# Fitting an antibody to the strands and loops of IF-1

A surface of β-strands and short loops poses a chemical problem: a binder must cover its greasy side chains while leaving nearby charges and backbone groups with partners or water. Here that surface belongs to translation initiation factor IF-1 from Myxococcota, possibly a single domain of it, and the binder is an antibody Fv. All structures and binding outcomes below are computed, not measured.

Target sequence: MARRSPRGRKKKFERNFEQEDKRDDHIKLNGVVSQVYAGGQFEVTTESGAAVRAQLCGRMRKFRIRVILGDRVTVALSPYDLTHGMIVFRDK

Starting design: VH: QVQLRESGPGLVKPSQTLSLTCTVSGDSITSRISLWNWIRQRPGRGLEWIGYILLSGSTKYNPSLRSRIAISLETAKNQLSLRLSSVSAADTAIYYCARQLLYVPDSSSDDDYGFWGQGTLVTVSS VL: DIQMTQSPSSLSASVGDRVTITCRASHNRPTFVNWYQQKPGKAPKLLIYATDKLQSGVPSRFSGSGSRTDFTLTISSLQPEDFAAYYCQQLASQALTFGQGTRLEIK

Predicted starting complex, target first:
């Protein structure tokens, strides 16, 4: 397990745990929830009009954050897959 | 800086395929994550969105034209293309290509969030 | 199929007037809009993107607002060079549909 810190490496282990929730190589796009699907799936229409199929990120699911049609959200997606991503933030 | 130029035959016969090329200069089509659009405007009419393509090859098309549209990228030539099959007089229009940035990652007040070519007229006539 | 109804279809106004042009989506689906200006014989020019963001180089007298299905372009103090056609474009997942246009004439 990478959770135990070697002596003096607290930042590295904290980054390892946060890496799954805060991918630095992902791009973040603002958008609006334009459709809600079964199984906790969403369509987010980005500010440019491109659609992203997304689900809530682990942190938002853990804290039971609710997202509904019309909510302004931020999605994180890989630059190598611009059609799928994770909702990481809800505006309000 | 970035410029888009539409080119292709100005006259196409009915039932044939209209083929247009948009050449991008001053920047690579791979340098910025973008929606690469085709739009047209019939004489005396408003704007009509045809479709877009992402660098991944993923496309979205106007449902009313979808069965007749093919949009593709030629990244080695810094070009995108439009093919519109089975044309009729109703397809006579000025055709534009346009880049819409998906994301502008730096703080520069970039003048190119949405940029259009100057357009090219295509006439469908026997 | 989503339609964008733009109103008015034409408008006459004087220099200095506040001008408002509206677009309404036919479906109650949340969306963003772009606004464009087109002068005769020219390609359209982007004015407003993502509903309310001003494109670089566009005068600050232009502004956009709205949400969900109702959107507005406002010119706070009309200038002679603002004579043009104006289009909204819905940025929706199925299509990026344009409104039919508004022709703005200066009295």
């Amino acid at each position: 397990m990478a959770r135990r810190s070697p002596r003096g490496r607290k930042k590295k282990f904290e980054r390892n745990f946060e890496q799954e929730d805060k991918r630095d190589d992902h791009i973040k796009l603002n958008g609006v929830v334009s459709q809600v699907y079964a199984g906790g799936q969403f369509e987010v229409t980005t500010e440019s009009g491109a659609a992203v199929r997304a689900q809530l990120c682990g942190r938002m699911r853990k804290f039971r954050i609710r997202v509904i049609l019309g909510d302004r959200v931020t999605v994180a997606l890989s630059p190598y897959d611009l059609t799928h991503g994770m909702i990481v933030f809800r505006d309000k | 800086q970035v410029q888009l130029r539409e080119s292709g035959p100005g006259l196409v016969k009915p039932s044939q395929t209209l083929s247009l090329t948009c050449t991008v200069s001053g920047d690579s089509i791979t340098s910025r994550i973008s929606l690469w659009n085709w739009i047209r405007q019939r004489p005396g009419r408003g704007l009509e969105w045809i479709g877009y393509i992402l660098l991944s090859g993923s496309t979205k098309y106007n449902p009313s034209l979808r069965s007749r549209i093919a949009i593709s990228l030629e990244t080695a030539k810094n070009q995108l293309s439009l093919r519109l099959s089975s044309v009729s007089a109703a397809d006579t229009a000025i055709y534009y290509c346009a880049r819409q940035l998906l994301y502008v990652p730096d703080s520069s007040s970039d003048d190119d969030y949405g940029f259009w070519g100057q357009g090219t007229l295509v006439t469908v006539s026997s | 199929d989503i339609q964008m109804t733009q109103s008015p279809s034409s408008l006459s106004a004087s220099v200095g007037d506040r001008v408002t042009i509206t677009c309404r989506a036919s479906h109650n689906r949340p969306t963003f809009v772009n606004w464009y200006q087109q002068k005769p014989g020219k390609a359209p020019k982007l004015l407003i993107y993502a509903t309310d963001k001003l494109q670089s180089g566009v005068p600050s007298r232009f502004s956009g607002s709205g949400s969900r299905t109702d959107f507005t372009l406002t010119i706070s103090s009309l200038q002679p060079e603002d004579f043009a056609a104006y289009y909204c474009q819905q940025l929706a997942s199925q299509a990026l549909t344009f409104g039919q246009g508004t022709r703005l004439e200066i009295k």

The prefixes H: and L: mark the antibody's heavy and light chains, each numbered sequentially, and target residues have no prefix. Each step edits the baseline, the best design so far, and is compared with it.

## The light chain at V32 and E47

Step 1 combines L:P30H, L:F32D and L:A50Y. L:P30 rests against V32, L69 and G70, L:F32 covers G31, V32, T46 and E47, and L:A50 meets E47. The predicted hold on the target is far looser, and the edits are dropped. The variant cannot be placed reliably on the target. A carboxylate near E47 is a plausible cause, but any of the edits could contribute.

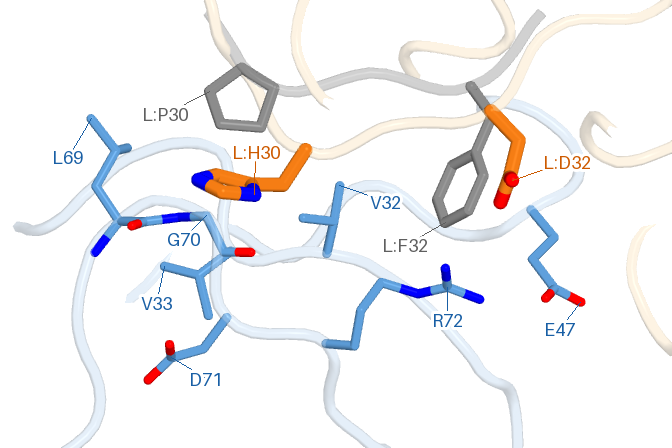
L:F32D and L:P30H, laid onto the earlier pose near V32, E47 and L69, with old side chains gray, new ones orange and target residues blue. These views use one predicted model apiece and draw its polar contacts as dashes; only those that persist from model to model count as bonds in the text.

Step 2 makes L:T31L, L:F32Y and L:A92P. Beside the central ring of L:F32, L:T31 only grazes V32, and L:A92 brushes T45 and G49. Predicted affinity falls, so the baseline stays. The tyrosine keeps the ring's contacts and hydrogen-bonds to R72, but L:L31 finds no lasting partner and L:L96 leaves G49. An added hydrogen bond does not guarantee a better design.

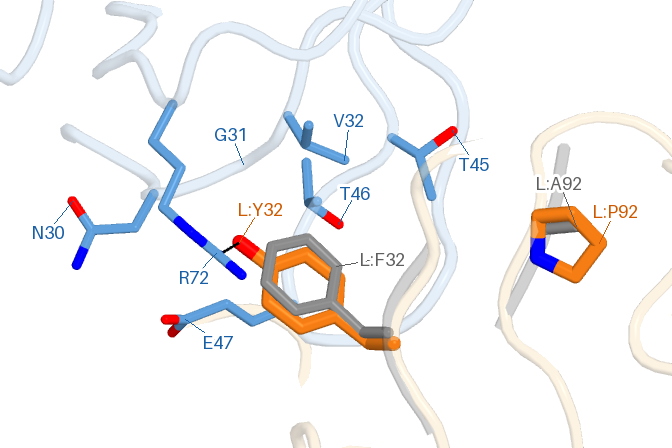
L:F32Y and L:A92P, with V32, T45, E47 and R72.

Step 3 evaluates L:F32K alone, replacing the ring over V32 and T46. The result is modelled as a far looser binder, with no dependable pose, and is discarded. Lysine might seem a partner for E47, but a flexible, charged chain probably cannot replace a broad nonpolar face.

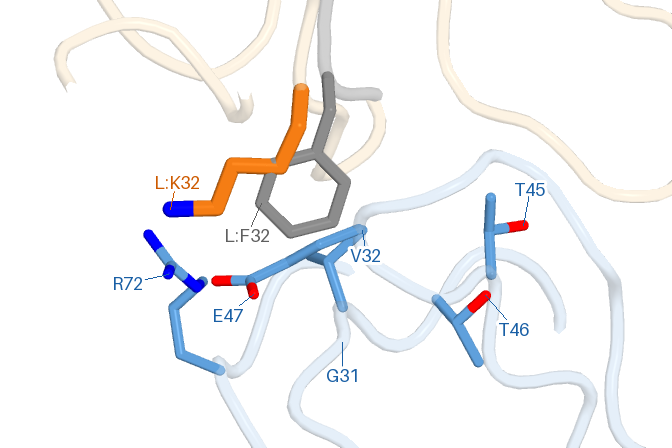
L:F32K, laid onto the earlier pose beside V32, T46, E47 and R72.

## The heavy chain at S48, L29 and L82

Step 4 makes H:L35Q, where leucine lies against S48 and A50. Predicted binding is weaker, and the leucine stays. Glutamine only skims S48, G49 and A50, and H:Y103 loses L29. In this setting, the amide seems to give up nonpolar contact without earning a hydrogen bond.

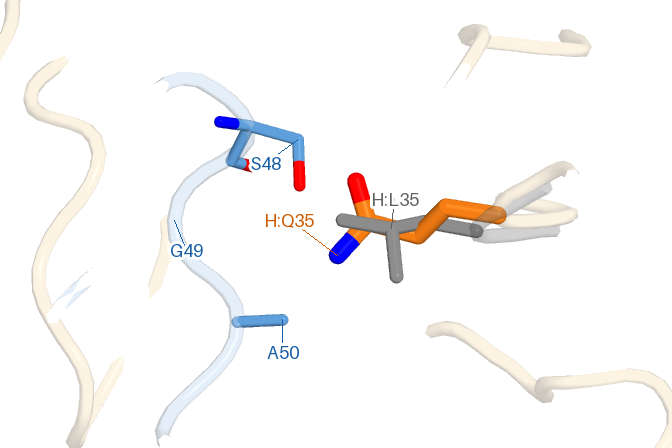
H:L35Q beside S48, G49 and A50.

Step 5 applies H:I33R to an isoleucine touching L82. The computed hold loosens, and the edit is not kept. Arginine lies against I27 and P79 instead, nonpolar neighbours that likely offer its charge little compensation.

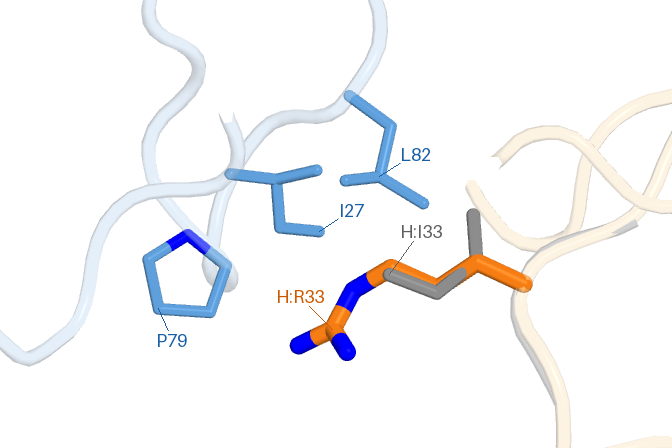
H:I33R near I27, P79 and L82, with the old binder laid onto the new pose.

Step 6 joins H:Y52R, H:L102W and H:Y113K. H:L102 contacts L29 and L82, while H:Y52 brushes G49 through A51 and H:Y113 brushes E47 and S48. Predicted affinity falls steeply, leaving the baseline unchanged. Tryptophan keeps the leucine's partners and adds A50, and L:R68 bonds to the backbone of L69. However, neither new cation engages the target, and L:L96 loses G49. Either the added bulk or the loss of the tyrosines could be responsible.

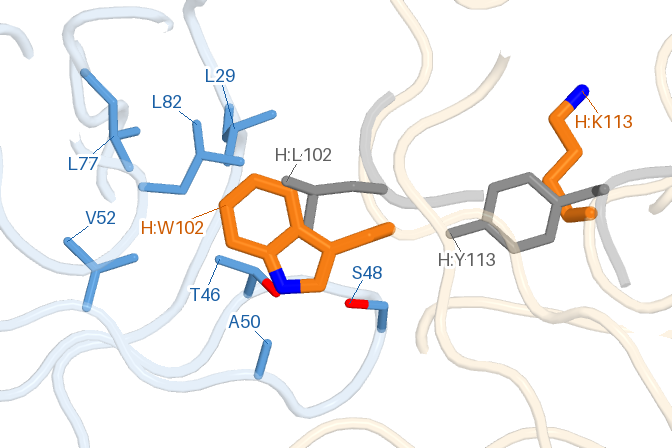
H:L102W and H:Y113K, with L29, S48, A50 and L82.

## The light-chain rim

Step 7 evaluates L:P30Y, at the proline touching V32, L69 and G70. The variant is predicted to bind more tightly and becomes the baseline. Tyrosine retains those partners and reaches S34, although L:R29 loses Q35. The larger ring probably covers this partly nonpolar patch more fully.

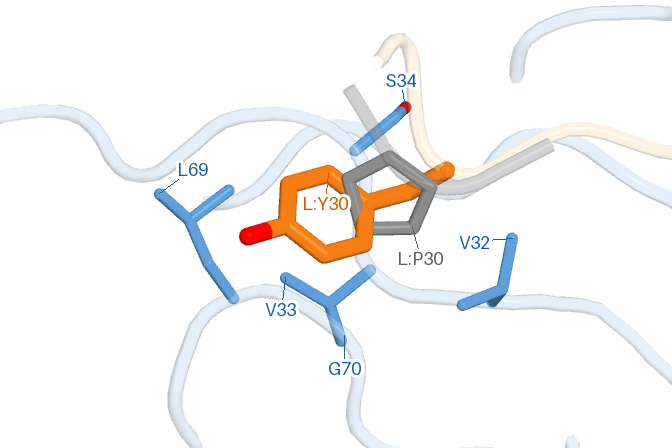
L:P30Y against V32, S34, L69 and G70.

Step 8 makes L:A95S, at a position with no persistent target contact. Predicted binding is about the same, and alanine is retained. Serine also stays clear of the target, so its hydroxyl presumably has little to add.

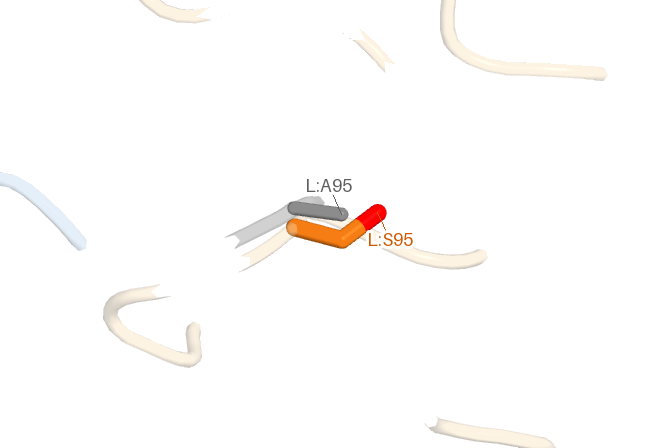
L:A95S, with no target residue close enough to draw.

## CDR-H3 and the patch between V32 and R72

Step 9 combines H:Y103L, H:S108D and L:F32L. H:Y103 touches L29, H:S108 is free of the target, and L:F32 now reaches R72 as well as its earlier partners. The modelled hold is looser, and the set is dropped. H:L103 still meets L29 and H:D108 remains unengaged, but L:L32 keeps only V32 and E47. Elsewhere, H:Q100 trades its hydrogen bond to the S48 backbone for simple contact. Reduced coverage at L:32 is a possible cause.

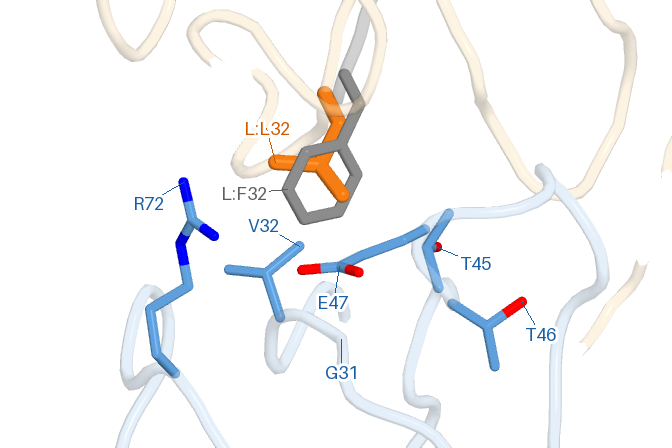
L:F32L, with G31, V32, T46, E47 and R72.

Step 10 makes H:D111S, L:Y30P and L:F32L. The aspartate has no regular partner, while the two rings together cover the surface around V32. Expected affinity drops sharply, and the baseline stands. H:S111 remains unengaged, the proline holds only L69 and G70, and the leucine only V32 and E47. Removing both rings probably leaves this patch poorly covered.

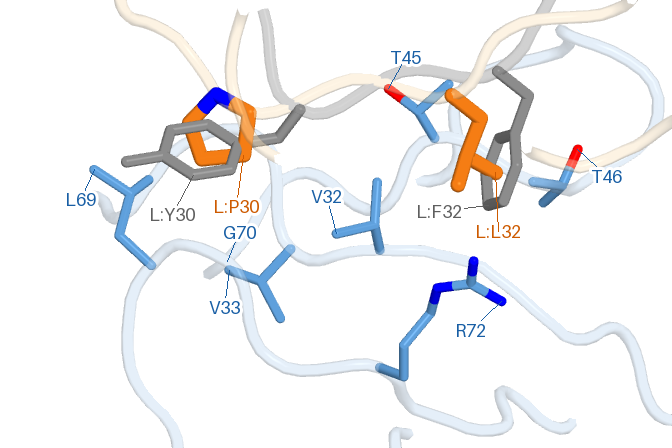
L:F32L and L:Y30P near V32, T46, L69 and R72.

Step 11 isolates L:F32L, at the ring spanning G31, V32, T46, E47 and R72. This binder is predicted to be far looser and is set aside. Leucine loses G31, T46 and R72, and L:Y30 slips off V32, despite new polar links to R72 from L:D52 and the L:A50 backbone. Together with the lysine result, this suggests that the site needs an aromatic ring's breadth, which greasiness alone cannot supply. The contacts do not explain why step 9 suffers less.

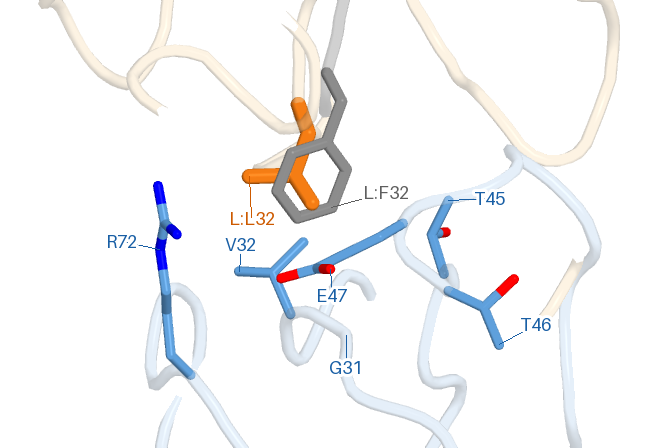
L:F32L among G31, V32, T45, T46, E47 and R72.

## The loops around L29 and the S48 turn

Step 12 combines H:Y52N, H:L102G and L:S93R. H:Y52 grazes G49 through A51, H:L102 leans on L29, and L:S93 hydrogen-bonds to E43. Predicted binding is much weaker, so none is kept. Arginine forms a salt bridge with E43 and touches Q35, but asparagine disengages, glycine scarcely reaches L29, and H:Y103 loses L29 too. Uncovering that leucine may cost more than the salt bridge returns.

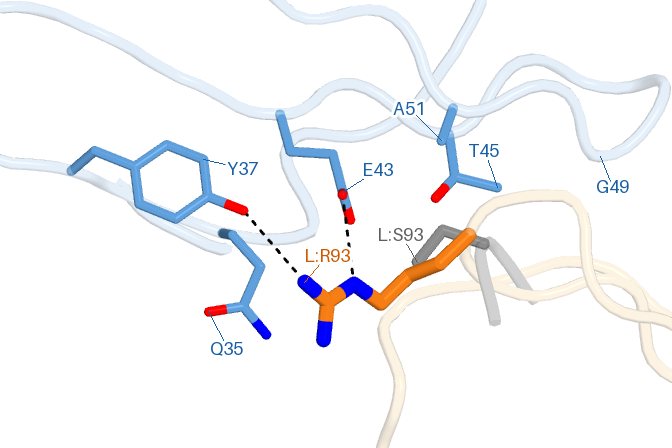
L:S93R, with Q35, Y37, E43 and T45.

Step 13 makes H:S34A, at a serine without a stable target contact. The predicted hold is essentially unchanged, and serine stays. Alanine likewise finds no partner, consistent with a position that contributes little directly.

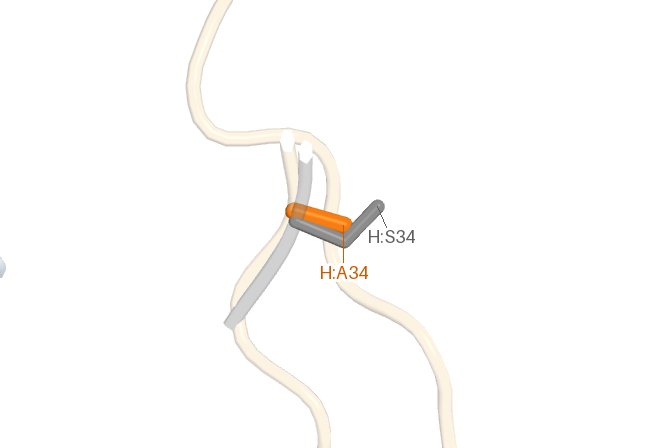
H:S34A, with no target residue near enough to show.

Step 14 brings together H:L35Q, H:L102M and L:T31F. In this baseline H:L35 touches A50, H:L102 touches L29, and L:T31 grazes V32. Predicted affinity rises, and all three edits are carried forward. Glutamine now hydrogen-bonds to the side chain and backbone of S48, while H:Q100 gives up its bond there. Methionine spans L29 and L82 as H:I33 and H:L54 leave L82. Phenylalanine only brushes V32 and T45, and L:D52 gains a salt bridge with R72. No single edit can take the credit, but the contrast with step 4 suggests that glutamine's value depends on its surroundings.

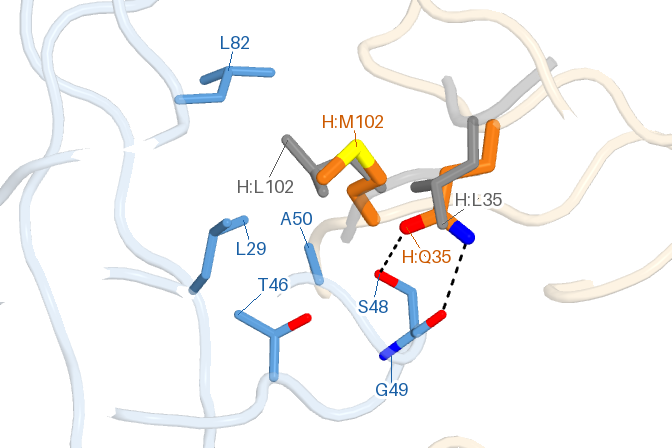
H:L102M and H:L35Q, with L29, S48, A50 and L82.

## CDR-L2 beside E47

Step 15 makes L:A50L, enlarging the alanine that meets E47. Predicted binding is far weaker, and alanine is retained. Leucine still touches E47, but the pose shifts. H:V104 gains contact with E47, while H:Q35 loses its side-chain bond to S48 and H:M102 leaves L82. The extra bulk seems to push the antibody out of register.

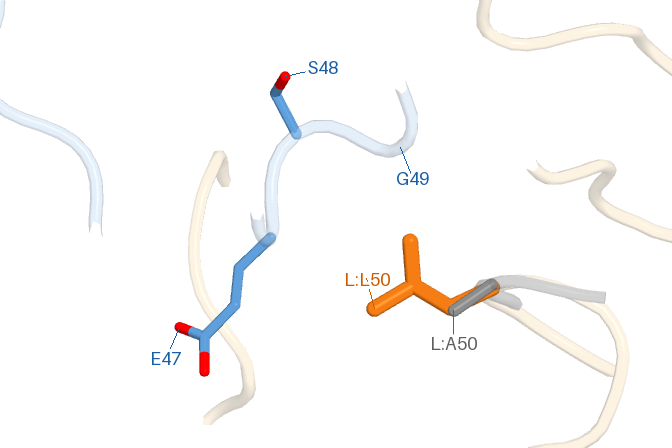
L:A50L beside E47, S48 and G49, with the old binder laid onto the new pose.

## What the site asks of a binder

The best design comes from step 14 and carries L:P30Y, L:T31F, H:L35Q and H:L102M. Its interface is modelled with confidence, and it is predicted to bind far better than the starting design.

Final design: VH: QVQLRESGPGLVKPSQTLSLTCTVSGDSITSRISQWNWIRQRPGRGLEWIGYILLSGSTKYNPSLRSRIAISLETAKNQLSLRLSSVSAADTAIYYCARQLMYVPDSSSDDDYGFWGQGTLVTVSS VL: DIQMTQSPSSLSASVGDRVTITCRASHNRYFFVNWYQQKPGKAPKLLIYATDKLQSGVPSRFSGSGSRTDFTLTISSLQPEDFAAYYCQQLASQALTFGQGTRLEIK

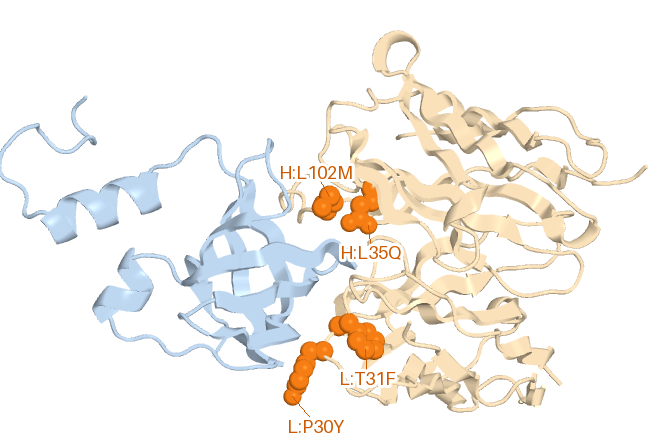
The final complex, with the target pale blue, the binder pale orange and the side chains that differ from the start as orange spheres.

The predictions favor two aromatic rings around V32: phenylalanine at L:32, reaching T46, E47 and R72, and tyrosine at L:30, over L69 and G70. Beside them, L:50 appears to need a small side chain, while L:K53 and L:D52 pair with E47 and R72. On the heavy chain, the favored design sets nonpolar H:M102 against L29 and L82, H:Y103 against L29, and H:I33 against I27. Glutamine at H:35 suits S48 only in the context where it forms hydrogen bonds.

The predictions argue against charged or aliphatic replacements at L:32, bulk at L:50, arginine at H:33 and, less certainly, uncovering L29. Small swaps at H:34 and L:95 make little difference, and a new polar bond is no reason to give up close nonpolar coverage.